# Side-chain preferences of a minibinder against diaminopropionate ammonia-lyase

An arginine near the C-terminus of diaminopropionate ammonia-lyase from Bacteroidota marks the target site, offering both a positive charge and a long side chain to lie against. The binder is a helical protein of 70 residues. All structures and binding outcomes here are computed, and none comes from an assay.

Target sequence: MTERYYKNTPNNIIVNDETVGVLKKYNALNFHKSIDGYKPTPLVQLPNLSEKYQVGNIYVKDESHRFGLNAFKVLGASYAINQSLEKDHSIVTFCTATDGNHGRAVAWSATRSGKKAVIFVPKHTTTERIKAIEEYGAKVIQVNGNYHEACQQAKDASKANKWTLIQDTAWADYTYIPSLIMAGYLTMFKELEENMDIKTIDLVFLQAGVGSMAASGIYYFLNKYGKNRPKIVIVEPEEADGILSSFQNNKIVTSKGSSTTIMAGLNCETPSVGAWTLLKNGTDYSIKINDNYAKLAMRELYFPLGSDKKIISGESGAAGLAGFLAIVNEIDLNPVKASLNINKNTNILFISTEGDTDKQVFQKIIKARHG

Starting binder: MRFPYFDFEDDGEFAFLYRLARSGDFLFNSPAARRYVRAYRRYRRGGEAALAALLDAYNALYDDLFRARR

Computed backbone of the complex, before any changes:
Amino acid sequence: MTERYYKNTPNNIIVNDETVGVLKKYNALNFHKSIDGYKPTPLVQLPNLSEKYQVGNIYVKDESHRFGLNAFKVLGASYAINQSLEKDHSIVTFCTATDGNHGRAVAWSATRSGKKAVIFVPKHTTTERIKAIEEYGAKVIQVNGNYHEACQQAKDASKANKWTLIQDTAWADYTYIPSLIMAGYLTMFKELEENMDIKTIDLVFLQAGVGSMAASGIYYFLNKYGKNRPKIVIVEPEEADGILSSFQNNKIVTSKGSSTTIMAGLNCETPSVGAWTLLKNGTDYSIKINDNYAKLAMRELYFPLGSDKKIISGESGAAGLAGFLAIVNEIDLNPVKASLNINKNTNILFISTEGDTDKQVFQKIIKARHG
Amino acid sequence: MRFPYFDFEDDGEFAFLYRLARSGDFLFNSPAARRYVRAYRRYRRGGEAALAALLDAYNALYDDLFRARR
């Protein structure tokens, strides 16, 4: 029973560590507003879905509209690159390892700043994903190895060539740039303040890979509302549940899952060192869900009820709603539903962190009918 | 077990929907969900001979959940 979720007792304390120091100091929103083409992404209300699930209001922050990159990751990469250039004008080349949204974000951000980007991708990365990164002007190096080997080669190449590594997870000797990425993610949450019609949010679902986006959200809500913040549920893939495992062990641990999930943006084994304290101190529940809940959530958003707006949300993008669907549909999770006080007055926020970034896979999931 | 028409080779999605639909909870309190439960049970007993009926029941449940309520 407890293996599927962890009920946390958060102390609601923002610890003034290096990460929080960066989050406090920098105003990524003003930077993002200065970028040509900036718009706040839509905050979509779904009244018919709210009625179906007998809750108050459902709000979805739709990051598929972020700078035309179809995902939220550009908020972090663009800010980290901007701040790196402000600190050292002589930087020529930025570098990272990824086969997804982060690579496109780094490529786009470096190129718009007149700089080079070198993106290391694992052996299994499809030609389509490589092309998507190259379309933003980056050089792609496909390594003969897995993601961990791509990360190691990016790190080694960065040192050897004096490139600036932009990686979205932190470890013992690499915390500043990941903190700038987390500061960049604050823009997404600060935009919520610009919507005059939003009701008070009672419950927020934050899907997590290494936990950087979720920790940014926790910082935002704790800093703004203190103990009166919404309740926060972290959602992970069951085969990549590093944060849930870390809660169960009361320390950072590596997931024992297979690391096989369609939720590619959440397919991470170990929480970021920079995210953990915020997660520990500001999370109410951590849960894990299987891929079929992600597919169900994608379909619920793509096929709107009545006059609700359609939302194109990818596998990782729909994972927050997937967590909610698990809580309300599984008997084993009824204690979570009761403890969160989910009822017809509960206002819920989801973050759709990506759209149809892999269009062929997206269409196959949406066209689940046989024959 | 693999179904010949399923795109992701996710042989667990039929079992997943059965687990949810057999509860009869609000979302799955419908004739399409009950039909799916029966078709899945028949498929588990009868194998390939019952596969076409399972696929038809799956499509009916899919339509009930996502398309018939517009």
């Amino acid at each position: 029973m407890t293996e599927r979720y962890y009920k946390n007792t958060p102390n609601n304390i923002i610890v003034n560590d290096e990460t929080v120091g960066v989050l406090k100091k920098y105003n990524a929103l003003n930077f993002h507003k200065s970028i040509d083409g900036y718009k706040p992404t839509p905050l979509v209300q779904l009244p018919n879905l709210s009625e179906k699930y007998q809750v108050g209001n459902i709000y979805v922050k739709d990051e598929s509209h972020r700078f035309g990159l179809n995902a939220f990751k550009v908020l972090g990469a663009s800010y980290a690159i901007n701040q790196s250039l402000e600190k050292d004008h002589s930087i020529v080349t930025f570098c990272t390892a990824t086969d997804g949204n982060h690579g496109r974000a780094v490529a786009w951000s470096a190129t718009r700043s007149g700089k080079k980007a070198v993106i290391f991708v694992p052996k299994h990365t499809t030609t389509e994903r490589i092309k998507a990164i190259e379309e933003y002007g980056a050089k792609v190096i496909q390594v003969n190895g897995n993601y961990h080997e791509a990360c190691q080669q990016a790190k080694d190449a960065s040192k050897a060539n004096k490139w600036t590594l932009i990686q979205d997870t932190a470890w013992a000797d690499y915390t500043y740039i990941p903190s700038l990425i987390m500061a960049g993610y604050l823009t997404m949450f600060k935009e919520l303040e610009e919507n005059m019609d939003i009701k008070t949010i009672d419950l927020v679902f934050l899907q997590a890979g290494v936990g950087s986006m979720a920790a940014s959200g926790i910082y935002y809500f704790l800093n703004k509302y203190g103990k009166n913040r919404p309740k926060i549920v972290i959602v992970e893939p069951e085969e990549a549940d590093g944060i849930l495992s870390s809660f169960q062990n009361n320390k950072i641990v590596t997931s024992k899952g297979s690391s096989t999930t369609i939720m590619a943006g959440l397919n991470c084994e170990t929480p970021s060192v920079g995210a953990w304290t915020l997660l520990k101190n500001g999370t109410d529940y951590s849960i894990k869900i299987n891929d079929n809940y992600a597919k169900l959530a994608m379909r619920e958003l793509y096929f709107p009820l009545g006059s609700d707006k359609k939302i194109i949300s990818g596998e990782s993008g729909a994972a927050g709603l997937a967590g909610f669907l698990a809580i309300v549909n599984e008997i084993d999770l009824n204690p979570v539903k009761a403890s969160l006080n989910i009822n017809k007055n509960t206002n819920i926020l989801f973050i759709s962190t990506e759209g149809d970034t892999d269009k062929q896979v997206f269409q196959k999931i949406i066209k689940a009918r046989h024959g | 077990m693999r179904f010949p028409y399923f795109d992701f080779e996710d042989d667990g999605e039929f079992a997943f929907l059965y687990r949810l639909a057999r509860s009869g909870d609000f979302l799955f309190n419908s004739p399409a969900a009950r039909r799916y439960v029966r078709a899945y049970r028949r498929y588990r007993r009868g194998g390939e001979a019952a596969l076409a009926a399972l696929l038809d029941a799956y499509n009916a449940l899919y339509d009930d959940l996502f398309r018939a309520r517009r």

At the outset, binder helix 1 lies against target N292 and Y293, while helix 3 reaches from target F303 to R369 and H370. Each step mutates the parent sequence, meaning the best binder so far.

## Helix 1, the adjoining loop and helix 3

Judged against the parent sequence, the L51->Y variant's predicted hold on the target is neither firmer nor looser. Neither side chain makes lasting contact from this helix 3 position, so the added ring apparently has nothing to engage. Leucine stays.

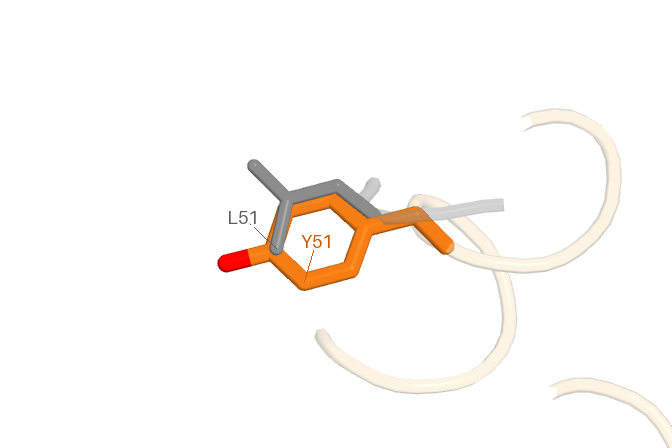
L51->Y, with the old side chain gray and the new one orange; target residues, blue in other close-ups, are too distant to appear. The close-ups each come from a single predicted structure, whose polar contacts are dashed; the text counts only contacts that most of the models share.

Predicted binding strength for R19->L seems level with the parent sequence. In helix 1, leucine gives up a salt bridge to target E330 but also removes a positive charge near target R4. These effects may cancel, and the mutation is not kept.

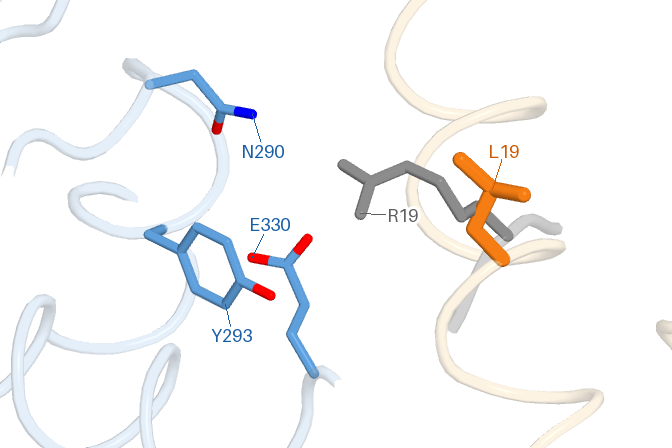
R19->L beside target N290, Y293 and E330.

After G12->R/D25->G, the binder is expected to gain affinity over the parent sequence. Before and after, position 12 in helix 1 only grazes target N292, as loop position 25 does target N329. The new contacts arise elsewhere, between binder F16 and target L296 and between binder L27 and target N329. Glycine may let the loop settle closer, but neither mutation is tested alone. Both are carried forward.

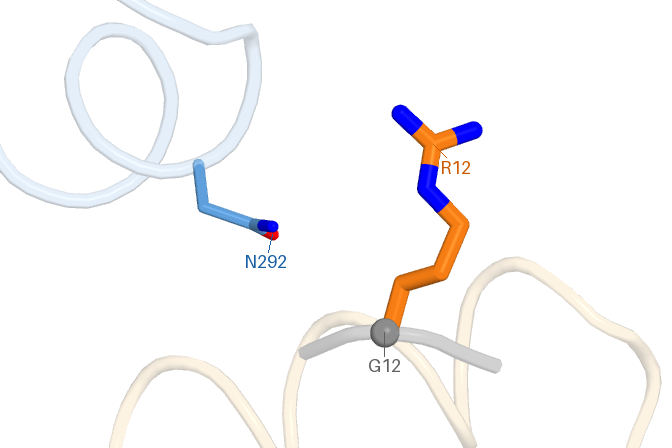
G12->R beside target N292.

The modelled hold of Y58->Q is looser than that of the new parent sequence. The helix 3 tyrosine rests against target A368 and H370, whereas glutamine scarcely reaches H370. The binder shifts, and its Y62 loses contact with target R369 and a hydrogen bond to the target I366 backbone. The ring probably helps seat the helix, and it is retained.

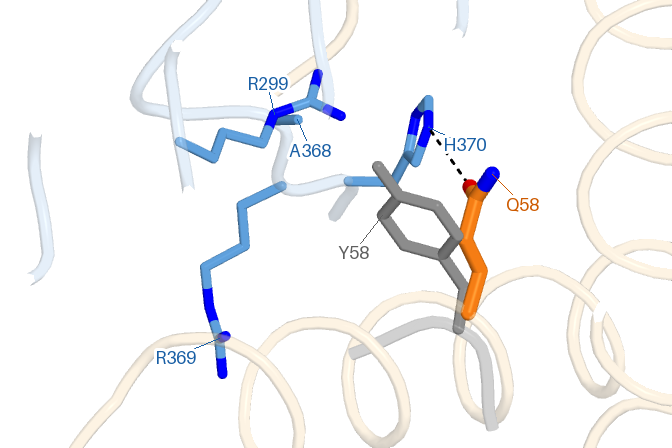
Y58->Q among target R299, A368, R369 and H370.

Computed binding strength for R19->K appears level with the parent sequence. Lysine preserves both the salt bridge to target E330 and the like charge near target R4, as suits a conservative exchange. Arginine stays.

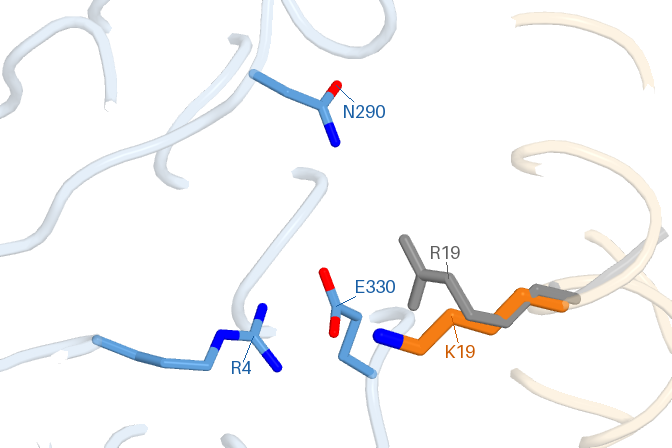
R19->K with target R4, N290 and E330.

## The loops and the target's C-terminal tail

After F26->H/N59->D, the binder is predicted to match the parent sequence in affinity. Loop residue F26 lies against target Y53 and V328, while the more polar histidine only brushes target Q54. In helix 3, aspartate trades a hydrogen bond to the target H370 backbone for a salt bridge to target R369. A loss in the loop may offset a gain at the tail, and the pair is set aside.

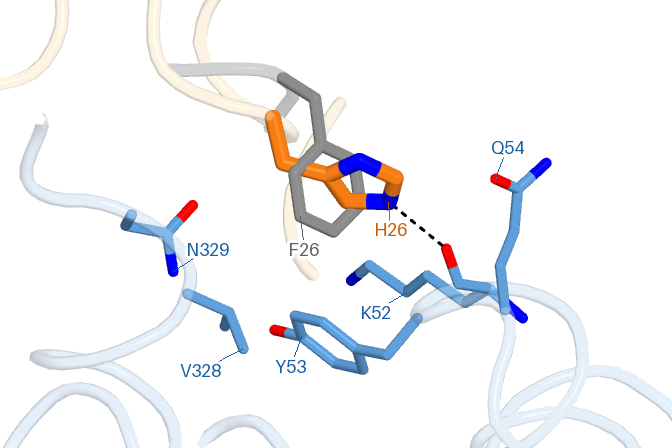
F26->H near target Y53, Q54 and V328.

The R70->K variant's computed hold is no firmer or looser than that of the parent sequence. The binder's terminal arginine only skims target P304, L305 and G306, so little seems lost when lysine makes no lasting contact. The mutation is not adopted.

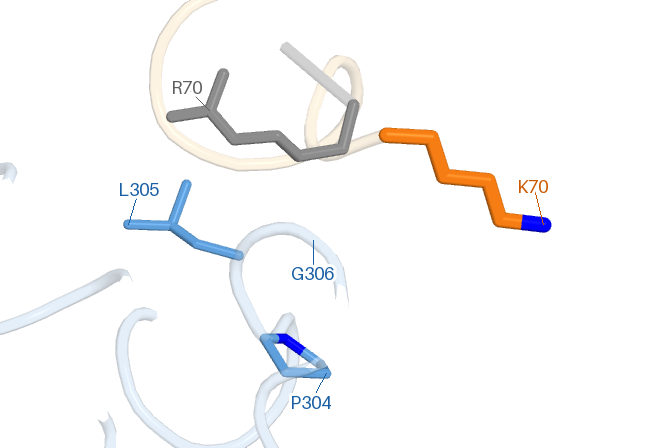
R70->K near target P304, L305 and G306.

## The face of helix 1

Predicted binding strength for F16->Y is far lower than for the parent sequence. Phenylalanine nestles among target N290, N292, Y293 and L296, and tyrosine keeps only N292. The added hydroxyl probably lacks room or is costly to bury. New contacts elsewhere, including a salt bridge from binder D7 to target K364, do not compensate, and F16 stays.

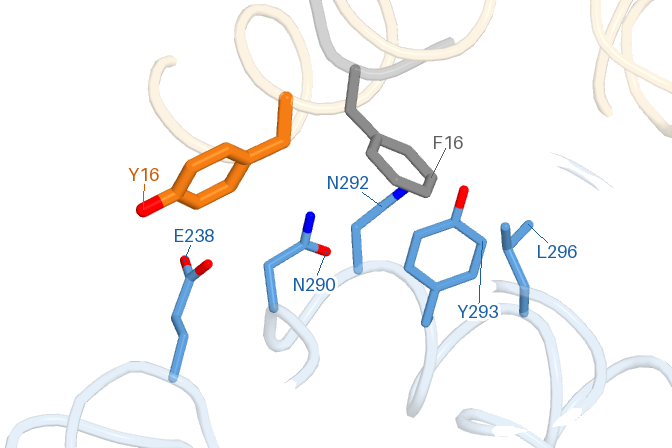
F16->Y among target N290, N292, Y293 and L296.

After F16->M/L20->I, the binder is expected to lose much affinity relative to the parent sequence. Methionine keeps target N290, N292 and Y293 but loses L296, and isoleucine keeps target Y293 but loses E330. A flexible chain may replace a flat ring poorly, and a beta-branched residue may suit the helix less well. Their shares cannot be separated, and both are discarded.

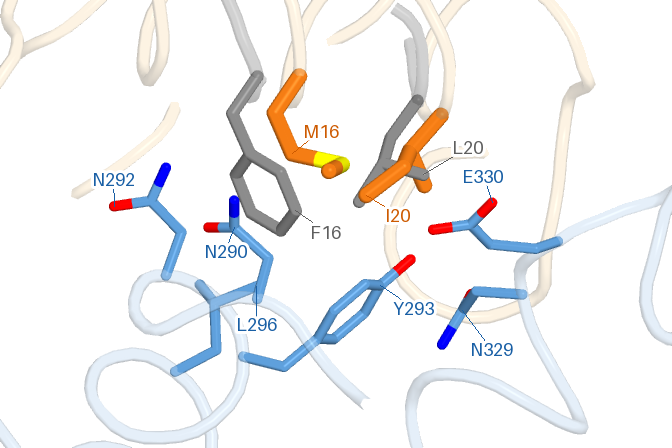
F16->M/L20->I with target N292, Y293, L296 and E330.

Against the parent sequence, the predicted hold of F6->H/E13->K is far looser. Binder F6 has no persistent target contact, but E13 lies against target N292 and pairs with target R299. The variant cannot be placed reliably on the target. Repulsion between lysine and that arginine is a plausible cause, although an effect of histidine on the fold is not excluded. Neither mutation is kept.

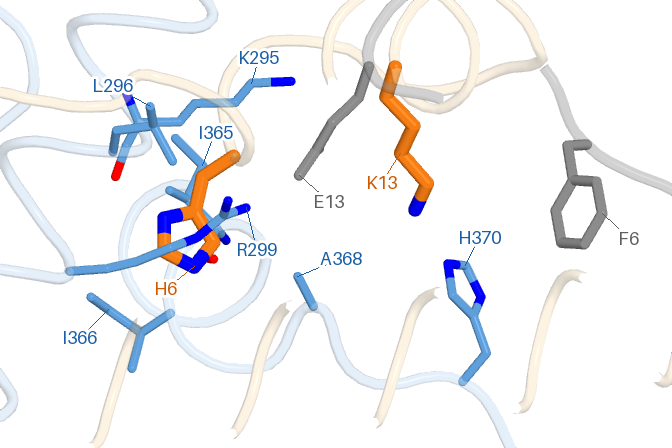
F6->H/E13->K laid onto the parent sequence's pose, with target residues including K295, R299 and H370.

## The loop after helix 1 and the face of helix 3

Modelled binding strength for L27->G seems higher than for the parent sequence. Leucine contacts target K52, Y53 and N329, whereas glycine just grazes K52. However, neighbouring binder F26 gains contact with target Q54 and a backbone hydrogen bond to target N329, which suggests that a more flexible loop seats it better. The mutation is carried forward, even though binder F16 loses target N290 and L296.

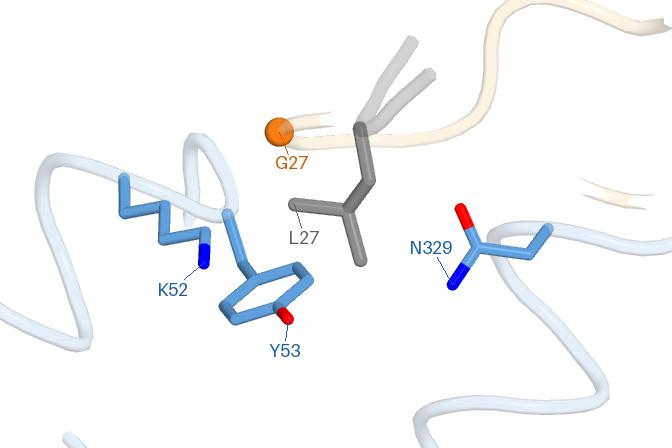
L27->G beside target K52, Y53 and N329.

After P4->S/N59->D, the binder shows a predicted gain in affinity over the parent sequence. Aspartate again exchanges the hydrogen bond to target H370 for a salt bridge to target R369, and binder L55 and Y58 also switch from H370 to R369. The charge pair is a likely contributor. Position 4 stays clear of the target, but replacing proline could help helix 1, so the credit remains open. Both mutations are kept.

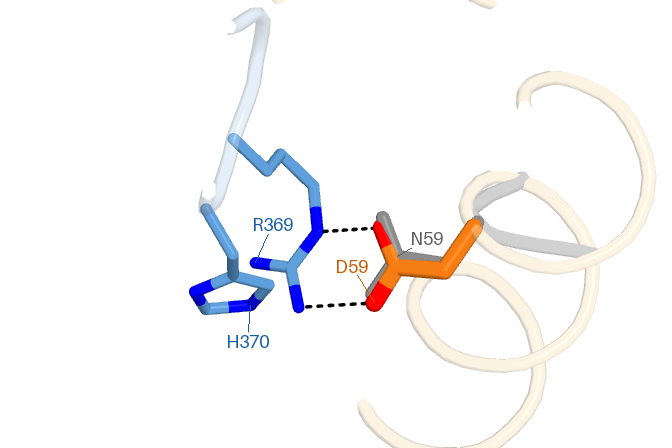
N59->D beside target R369 and H370.

The computed hold of Y58->D/R69->A is far looser than that of the parent sequence. Aspartate removes the ring that rests on target A368 and R369. Alanine removes an arginine near the binder's end that forms a salt bridge with target E300, hydrogen-bonds to the target E300 and F303 backbones, and touches target L305. No dependable bound arrangement emerges, and either loss could be responsible. The pair is dropped.

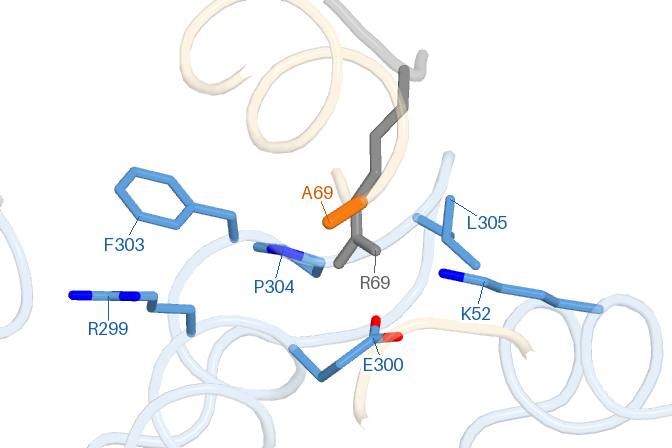
R69->A laid onto the parent sequence's pose, near target E300, F303 and L305.

Predicted binding strength for F26->I/R70->Y seems level with the parent sequence. Isoleucine loses target Q54 but keeps target K52, Y53 and V328 and the backbone hydrogen bond to N329, so another hydrophobic side chain may serve here. Tyrosine adds contact with target F303 and P304, while binder L55 and Y58 lose target R369. The changes may balance, and neither is adopted.

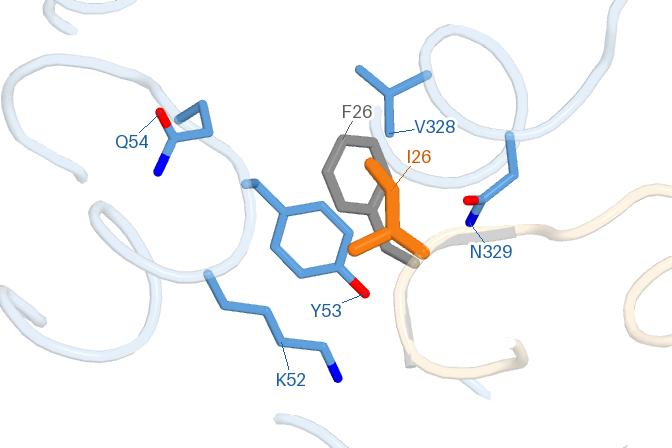
F26->I among target K52, Y53, V328 and N329.

After S23->R, the binder is expected to lose affinity relative to the parent sequence. The helix 1 serine only brushes target N329, and arginine makes a salt bridge to target E330. Meanwhile, binder L55 and Y58 move from target R369 back to H370, and binder R69 loses its hydrogen bond to the target E300 backbone. The new pair seems to cost more elsewhere than it provides, so serine stays.

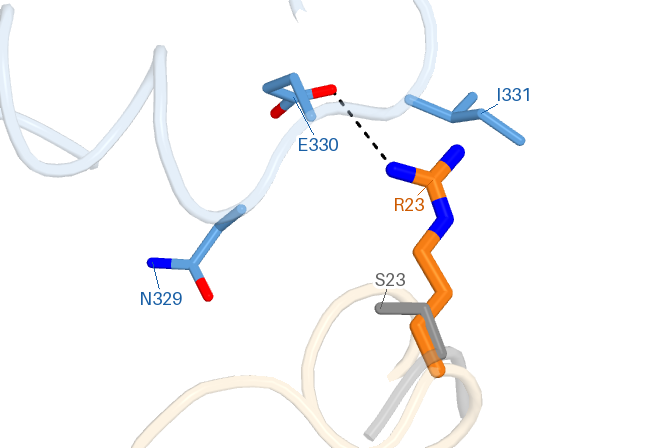
S23->R near target N329, E330 and I331.

Judged against the parent sequence, the modelled hold of G46->R/Y58->H is far looser. Position 46 in helix 2 does not engage the target in either form. Histidine keeps target R369 but loses A368, and the binder shifts, parting its F26 from target K52 and breaking the hydrogen bond from its R69 to target E300. The smaller, more polar ring is the likelier cause, given Y58->Q, though it is not isolated here. Neither mutation is kept.

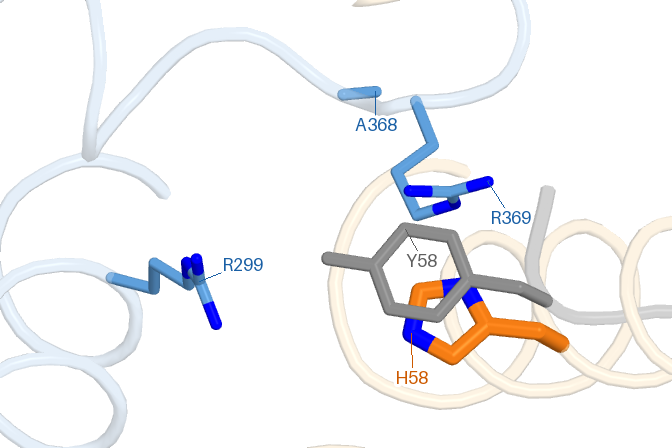
Y58->H with target R299, A368 and R369.

## The whole interface

The best design carries P4->S/G12->R/D25->G/L27->G/N59->D. It is predicted to bind far better than the starting binder, and its interface is modelled with confidence.

Final binder: MRFSYFDFEDDREFAFLYRLARSGGFGFNSPAARRYVRAYRRYRRGGEAALAALLDAYDALYDDLFRARR

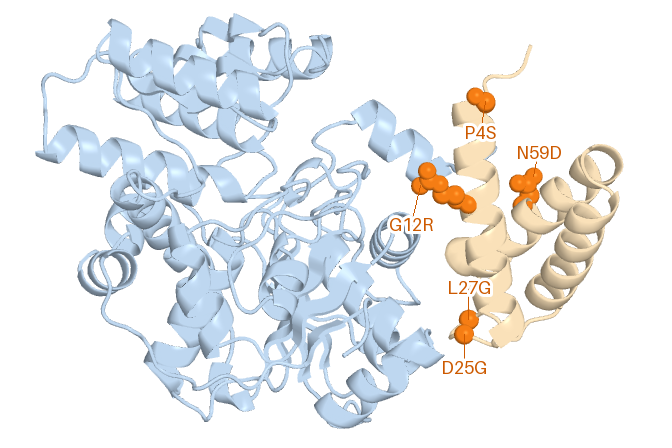
The final complex, with the target pale blue, the binder pale orange and side chains that differ from the start as orange spheres.

The predictions favor an interface built on aromatic side chains. The clearest preferences are phenylalanine at binder position 16, against target N292 and Y293, and tyrosine at 58, against target A368 and R369. Position 26 appears to suit a hydrophobic residue facing target Y53 and V328, with glycine at 27 and perhaps 25. Binder Y62 and F66 cover target R299 and F303, although neither is varied.

Around these, the favored design pairs binder E13 with target K295 and R299, binder D59 with target R369, and binder R69 with target E300, though the evidence for each comes from double mutations. Binder positions 19, 51 and 70 tolerate the replacements tried.

The predictions disfavor tyrosine at 16, smaller polar residues at 58 and arginine at 23. Less certainly, they also argue against a positive charge at 13 and against methionine at 16 or isoleucine at 20, which fare badly together.